Antibody Fv design against nitrogen regulatory protein P-II

The binder covers two helical stretches and an adjoining loop of nitrogen regulatory protein P-II, a surface that mixes charged, polar and nonpolar side chains. Effects on binding are assessed by computer, so structures and outcomes alike are predictions, not measurements.

Target: MKMITAIIQPHRLETVREALNGLGVSGLTVTEVKGYGRQKGHTEIYRGAEYQIHYTPKVKLEIAVSSAVADDVTDAIRNAAGQNKIGDGKIFVFDLGNAIRIRTGESGEDAL

Starting Fv: VH: QITLKESGPTLVKPTQTLTLTCTFSGFSVSTRFTEVSWIRQPPGKALEWLASIFSTNLKINNPSLKSRLTVTKDTSKNQVVLTMTNMDPVDTATYYCARMNPDRPSGSGLDVWGQGTLVTVSS VL: DIQMTQSPSSLSTSVGDRVTITCRASQGIHDDLAWYQQKPGKAPKLLIYAADSLQSGVASRFSGSGSGTDFTFTISSLQPEDVATYFCQQDLSLHWTFGQGTKLEIK

Computed backbone of the complex, before any changes:
């Protein structure tokens, strides 16, 4: 089992959701976040002074999947979220030790 | 040089099933991040997207055509196949296959097109 | 679905003139817009992707601009070989839609 965490541009969320729905991915968690990275050091001028913009809006997706489909899901997210530009985001893949469906107590892949 | 070529019947009767094949040269349909699409153009009218198939198992069909469309991939023949059921005279169009550059994510446009094939639907 | 409204539907102008074609999306598409050229009897040719990025091998007189809902395609100095129909396409959604086209002619 894998937990896929994707940090993407906010306007790409719907495209990623369309792709994941087409793959039969039944659930994902969406969190609004702020990112700091290669876009740091962007400078704006206000009243003749320079100010740095430190953070940009991003969306974090969390998707738990079986290991069998994890590569296809990762590829679909990269393809749907990217524009070949700085700030497109990153995908992190974590090993998932267990999953538990709260309603039924099902565990492991049965809970996904 | 990367090329795509559409092949199939040029004349179909109403209610028949159309099957079109897109054959790739200089490029493998199995290449990672590959996206292949079918687009049609009725004479003198706008382009209409029909369906896309990805190097994953992702397949997206135009919802206005409902379940009339099936798109499949034959990696051994380096081909993508479109099947469209219940053909009608309004489906008369030039049918294209095209790909998105696999080195670019989605949103990068269709960079290679086939020459197109005219399919006429009449009695 | 995201509807693309293109204007003008046709345009007749002189060699050397600046040409401007517009495309409007029914909802925000950020910069996920492509422009194609189609000559009679030929398949479309990609000119511009991501609203303002020039496709490899395309002449520099072609350019695009805009974001959100309003987009502009420009030919800086019209050449005889630019007689064609031009289409915009949104590709934010995986359900792609095209503009109706602008037929460009020379006076």
């Amino acid at each position: 089992m894998k937990m896929i965490t994707a940090i993407i541009q906010p306007h790409r969320l719907e495209t990623v959701r369309e792709a994941l729905n087409g793959l039969g991915v039944s659930g994902l968690t969406v969190t609004e976040v702020k990112g700091y990275g290669r876009q740091k050091g962007h400078t704006e001028i206000y009243r003749g002074a320079e100010y740095q913009i430190h953070y940009t809006p991003k969306v974090k997706l969390e998707i738990a999947v079986s290991s069998a489909v994890a590569d296809d899901v990762t590829d679909a997210i990269r393809n749907a979220a990217g524009q070949n530009k700085i700030g497109d985001g990153k995908i992190f893949v974590f090993d998932l030790g267990n999953a538990i469906r709260i309603r039924t107590g099902e565990s492991g892949e049965d809970a996904l | 040089q990367i090329t795509l070529k559409e092949s199939g019947p040029t004349l179909v009767k109403p209610t028949q099933t159309l099957t079109l094949t897109c054959t790739f040269s200089g490029f493998s349909v199995s290449t990672r991040f590959t996206e292949v699409s079918w687009i049609r153009q009725p004479p003198g009218k706008a382009l209409e997207w029909l369906a896309s198939i990805f190097s994953t198992n992702l397949k997206i069909n135009n919802p206005s055509l409902k379940s009339r469309l099936t798109v499949t991939k034959d990696t051994s023949k380096n081909q993508v196949v479109l099947t469209m059921t219940n053909m009608d005279p309004v489906d008369t169009a030039t049918y294209y296959c095209a790909r998105m550059n696999p080195d670019r994510p989605s949103g990068s446009g269709l960079d290679v097109w086939g020459q197109g094939t005219l399919v006429t639907v009449s009695s | 679905d995201i509807q693309m409204t293109q204007s003008p539907s046709s345009l007749s102008t002189s060699v050397g003139d600046r040409v401007t074609i517009t495309c409007r999306a029914s909802q925000g598409i950020h910069d996920d817009l492509a422009w194609y050229q189609q000559k009679p009897g030929k398949a479309p040719k990609l000119l511009i992707y991501a609203a303002d990025s020039l496709q490899s091998g395309v002449a520099s007189r072609f350019s695009g601009s805009g974001s959100g809902t309003d987009f502009t395609f420009t030919i800086s100095s019209l050449q005889p070989e630019d007689v064609a129909t031009y289409f915009c396409q949104q590709d934010l959604s995986l359900h792609w839609t095209f503009g109706q086209g602008t037929k460009l002619e020379i006076k």

Binder residues are marked HC (heavy chain) or LC (light chain), and unmarked residues belong to the target. Numbering is sequential along each chain and follows no antibody scheme. Each trial starts from the best design so far, called the parent.

At the start, HC Arg32 and HC Phe33 meet the helix around Asp75, and the third HC binding loop, CDR-H3, lies along Arg78 to Asn84. HC Leu58 and LC Leu94 rest on the other helix around Ala19. LC Asp31 and LC Asp32 form salt bridges with Lys85 and Arg12, respectively.

Trial 1 combines HC F33N and HC L58F, and predicted binding is greatly reduced. In the parent, HC Phe33 lies against Asp75 and Arg78, and HC Leu58 against Ala19, Gly22 and Leu23. The variant cannot be placed reliably. Asparagine offers less packing surface, and phenylalanine may be too bulky for the leucine's site, so either could be responsible.

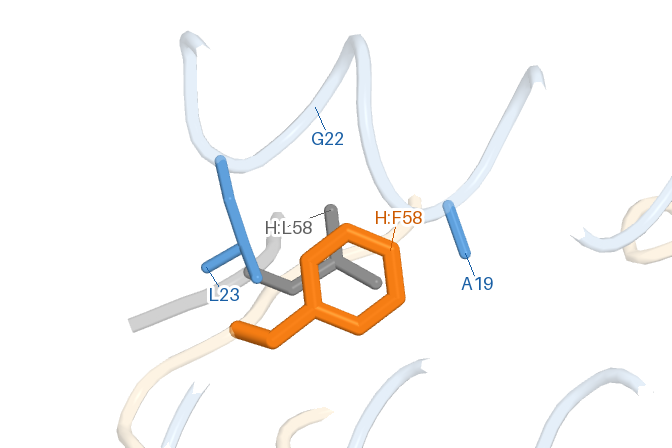
HC L58F beside Ala19, Gly22 and Leu23, with the old side chain gray, the new one orange and target residues blue. Only one of the repeated predictions is pictured each time, with dashes for its possible hydrogen bonds; the discussion ignores those that don't recur across predictions.

Trial 2, HC R104K with LC L94H, scores far below the parent. HC Arg104 only grazes Arg78, whereas LC Leu94 in CDR-L3 contacts Thr15, Glu18 and Ala19. No dependable pose emerges, but putting a polar ring in place of that well-seated leucine seems the likelier cause.

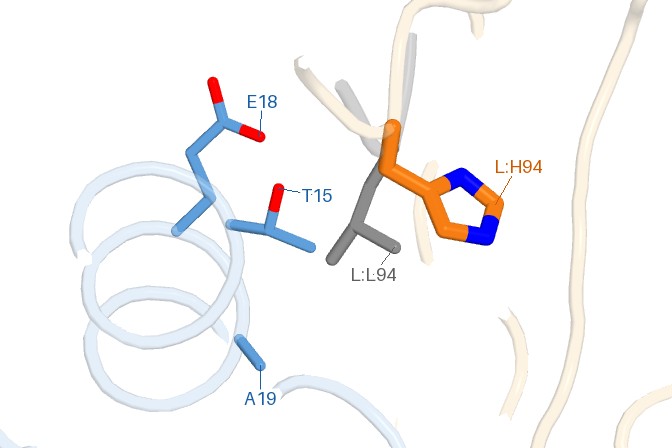
LC L94H with Thr15, Glu18 and Ala19.

Trial 3 makes HC R32H alone and gives a large predicted loss. This CDR-H1 arginine rests on Asp75 and forms a salt bridge with it. Histidine is shorter and mostly neutral, so it probably cannot sustain the pairing, although the variant's pose is uncertain.

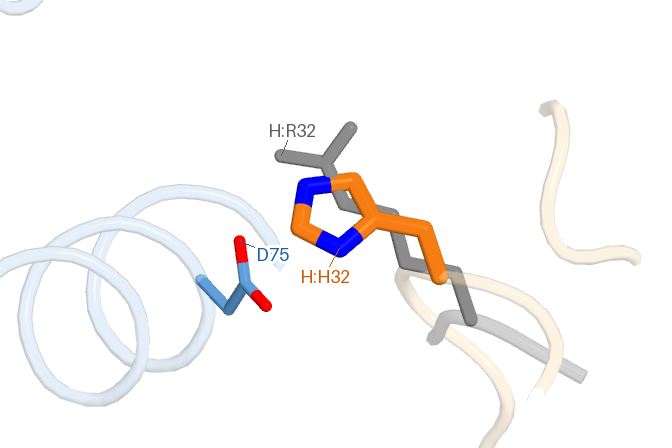
HC R32H next to Asp75.

In trial 4, LC H30E is strongly disfavored by the calculation. The parent's CDR-L1 histidine sits against the target's His11, while the variant has no reliable placement. Glutamate may lose a useful ring contact and crowd negative charge beside LC Asp31 and LC Asp32.

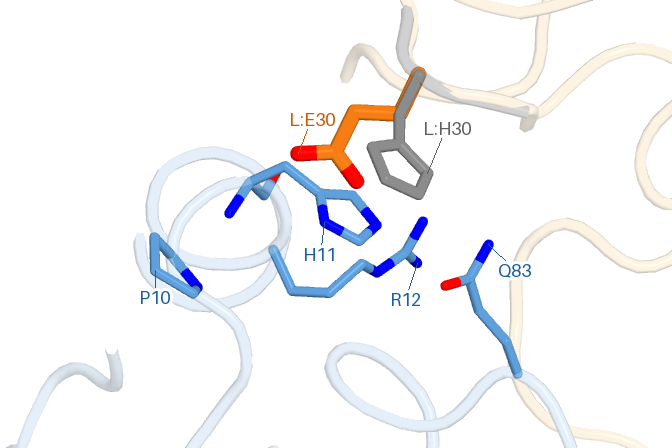
LC H30E laid onto the parent's pose, near Pro10, His11, Arg12 and Gln83.

Trial 5 pairs HC T56V with HC S108T, and predicted binding is improved. The valine, in CDR-H2, keeps threonine's shape and its contacts with Asp72 and Asp75. In CDR-H3, HC Thr108 reaches Gln83 and Asn84, where serine had no steady contact. Backbone hydrogen bonds also appear from HC Phe33 to Asn79 and from HC Asp103 to Arg78. The added methyl at HC 108 may help seat the loop, but neither change is tested alone. Both are carried forward.

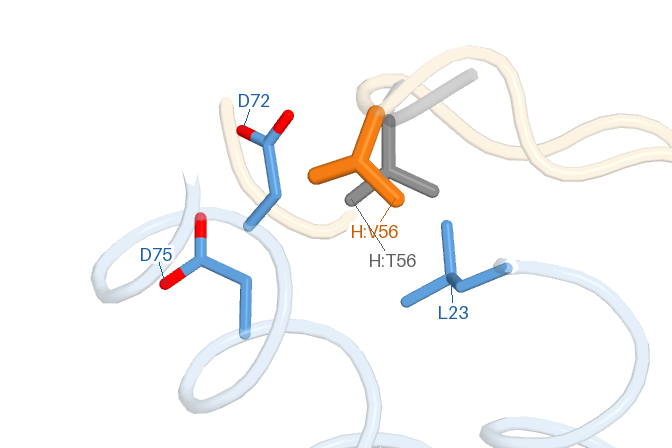
HC T56V with Leu23, Asp72 and Asp75.

Trial 6 repeats HC R32H on the new parent, and predicted affinity is again far lower. The arginine that pairs with Asp75 is gone and the pose is unresolved, which supports a real role for this salt bridge in the model.

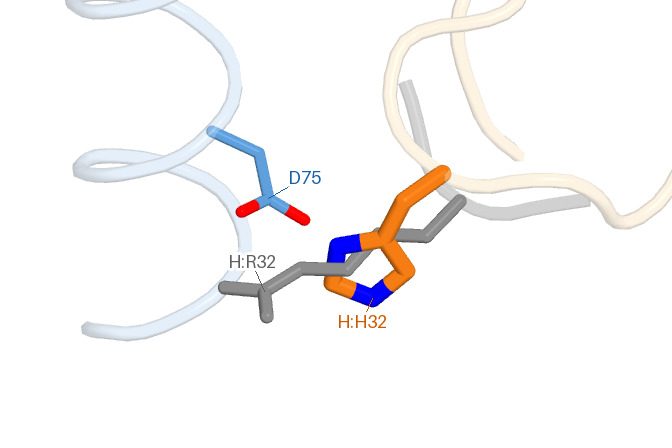
HC R32H and the target's Asp75.

Trial 7 introduces HC T108D and LC S93D, with a large predicted loss. The threonine had lain against Gln83 and Asn84, while the serine only brushed Thr15 and Glu18. Without a trustworthy pose, the cost of burying a charge and repulsion from Glu18 both remain possible explanations.

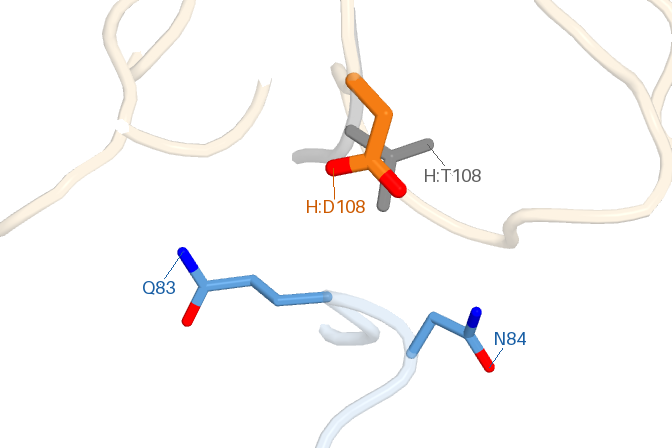
HC T108D beside Gln83 and Asn84.

With HC F33V and LC S93R, trial 8 scores far below the parent. HC Phe33 spans Asp75, Arg78 and Asn79, a stretch that valine is probably too small to cover. The variant's placement is uncertain, and the long arginine replacing a lightly engaged serine may also contribute.

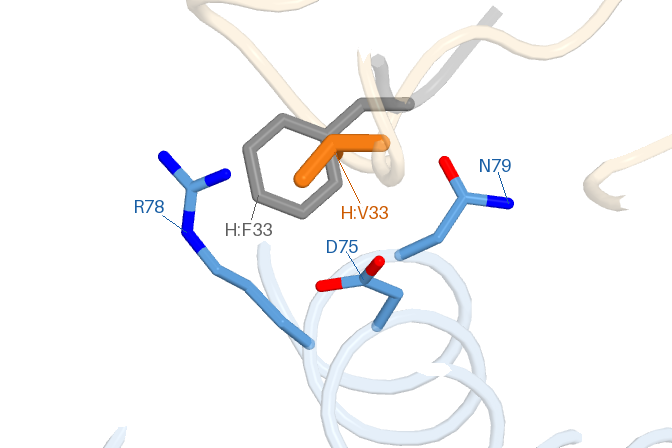
HC F33V with Asp75, Arg78 and Asn79.

Trial 9, HC F54W, brings a predicted gain. Phenylalanine at this CDR-H2 position hardly reaches Asn79, but tryptophan contacts Ala19, Ala76, Asn79 and Ala80. Its larger ring appears to fill the space left by small alanines on the two helices. HC Glu35 also gains a hydrogen bond to Asn79 and HC Val56 reaches Leu23, although LC Asp91 loses a salt bridge with Arg12. The change is kept.

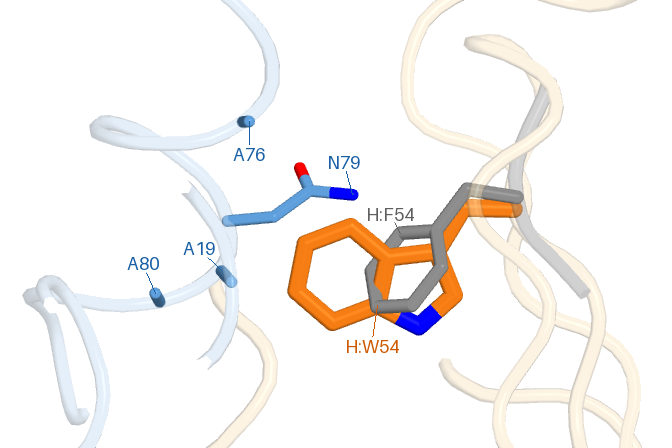
HC F54W among Ala19, Ala76, Asn79 and Ala80.

Trial 10 makes HC E35R, HC V56N, HC R104Y and LC S53R, and predicted binding is reduced. HC 35 loses its hold on Asn79, and HC Asn56 only skims the surface, leaving Leu23. HC Tyr104 stays on Asn84 but lacks the backbone bond to Arg78, while LC Arg53 puts positive charge near Lys85. Looser packing and repulsion are plausible causes, though no single change can be blamed.

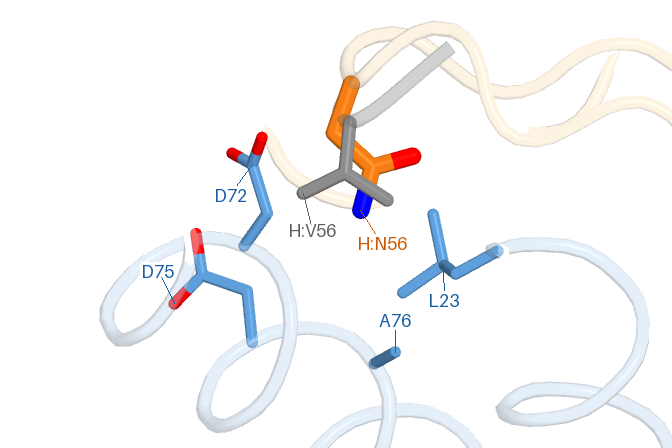
HC V56N with Leu23, Asp72, Asp75 and Ala76.

The changes in trial 11, HC V56L and LC D31R, are strongly disfavored by the calculation. LC Asp31 had a hydrogen bond to Gln83 and a salt bridge with Lys85. Arginine makes neither and probably repels the lysine. HC Leu56, though still nonpolar, loses valine's contacts, suggesting that shape matters there too.

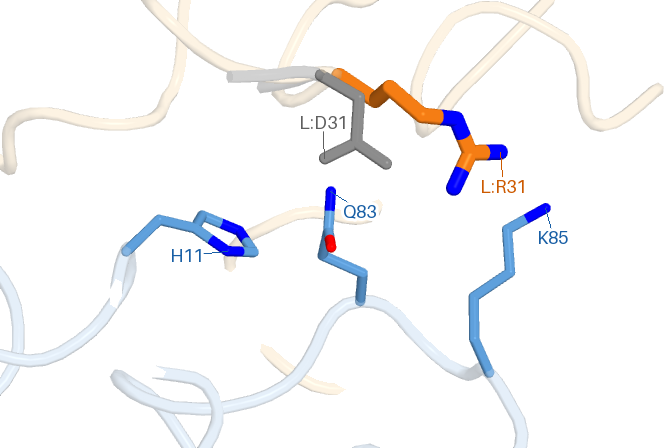
LC D31R near His11, Gln83 and Lys85.

Trial 12 combines HC T108Q with LC H30Q and scores below the parent. LC Gln30 still touches His11, but HC Gln108 keeps only Asn84 and loses Gln83. The bond from HC Phe33 to Asn79 also disappears. Compact threonine may suit this loop better, though losing the histidine ring could matter as well.

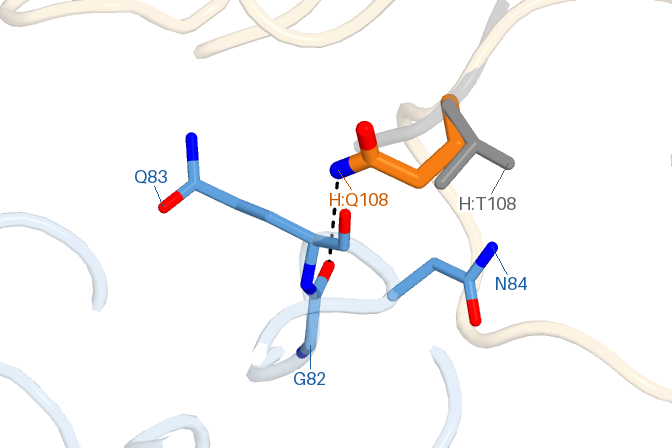
HC T108Q beside Gly82, Gln83 and Asn84.

Trial 13 makes V56A, R104F, S106P and T108G, all in HC, and predicted affinity is lower. HC positions 56, 104 and 108 lose steady contact with the target, and HC Pro106 trades serine's hydrogen bonds to Asn79 for a backbone bond to Asn84. Alanine and glycine are probably too small to maintain the packing, but the effects cannot be separated.

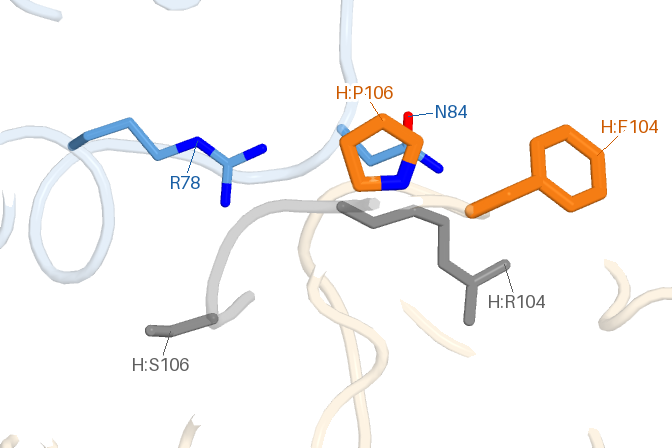
HC S106P and HC R104F near Arg78 and Asn84, with the parent laid onto the variant's pose.

In trial 14, HC P105F gives a predicted loss. Proline touches Gly82 and Asn84, and phenylalanine adds Arg78, Asn79 and Gln83, so local contacts do not explain the result. Contacts lost elsewhere, including a backbone bond from HC Pro102 to Arg78, suggest that proline helps hold CDR-H3 in shape.

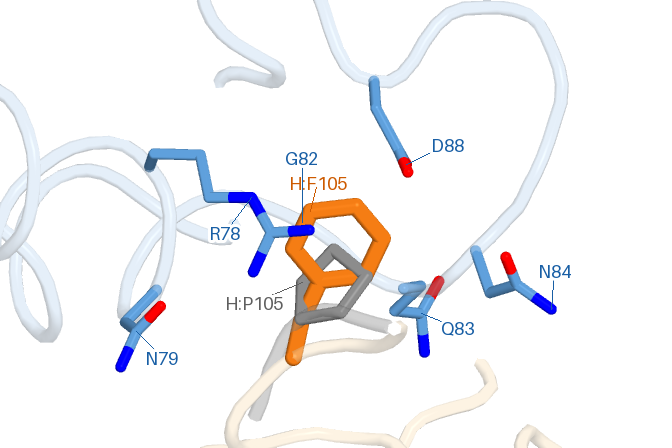
HC P105F with Arg78, Asn79, Gly82, Gln83, Asn84 and Asp88.

Trial 15 makes E35R, M100W, N101Y and R104Y, all in HC, and is favored by the calculation. HC Arg35 keeps glutamate's interactions with Asn79 and adds a hydrogen bond to its backbone, despite lying near the like-charged Arg12. HC 100 goes from no steady contact to grazing Asn79, and HC 101 stays off the target. HC Tyr104 retains Asn84 but loses the bond to Arg78. These contacts explain the gain poorly. Since HC E35R and HC R104Y also occur in the disfavored trial 10, their value may depend on the accompanying changes, perhaps through new aromatic rings reshaping CDR-H3. All four are kept.

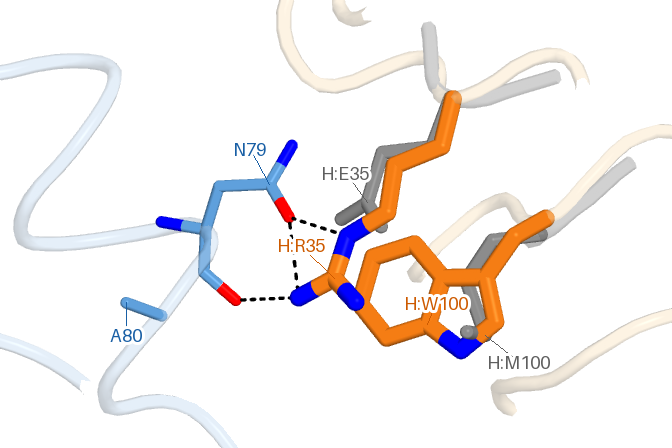
HC E35R and HC M100W beside Asn79 and Ala80.

The variant from trial 15 is the best design overall, and it scores far above the start. It carries HC E35R, F54W, T56V, M100W, N101Y, R104Y and S108T, with LC unchanged, and its interface is modelled with confidence.

Final Fv: VH: QITLKESGPTLVKPTQTLTLTCTFSGFSVSTRFTRVSWIRQPPGKALEWLASIWSVNLKINNPSLKSRLTVTKDTSKNQVVLTMTNMDPVDTATYYCARWYPDYPSGTGLDVWGQGTLVTVSS VL: DIQMTQSPSSLSTSVGDRVTITCRASQGIHDDLAWYQQKPGKAPKLLIYAADSLQSGVASRFSGSGSGTDFTFTISSLQPEDVATYFCQQDLSLHWTFGQGTKLEIK

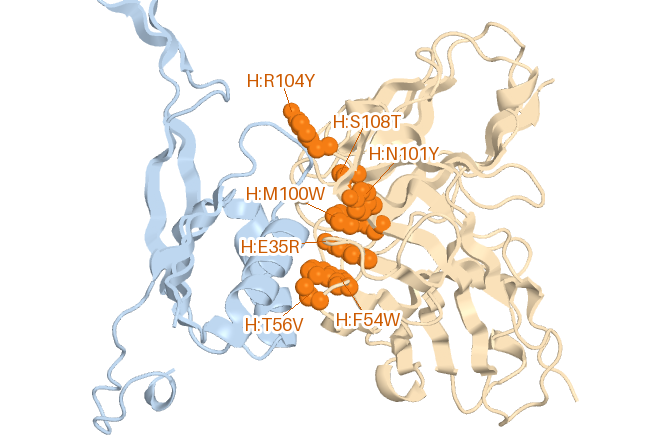
The whole final complex, with the target pale blue, the binder pale orange and side chains that differ from the start as orange spheres.

Against this target, the predictions most directly favor tryptophan at HC 54 to bridge the helices, arginine at HC 32 for Asp75, proline at HC 105, and histidine over glutamate at LC 30 against His11. Combined changes give less certain support to an aromatic ring at HC 33, compact branched side chains at HC 56 and HC 108, and leucines at HC 58 and LC 94. The best model also hydrogen bonds to Asn79 from HC 35 and meets Lys85 and Arg12 with aspartates at LC 31, LC 52 and LC 32. The predictions argue against positive charge near Lys85, against shrinking well-packed side chains or making them polar, and against adding bulk merely because it touches more of the target.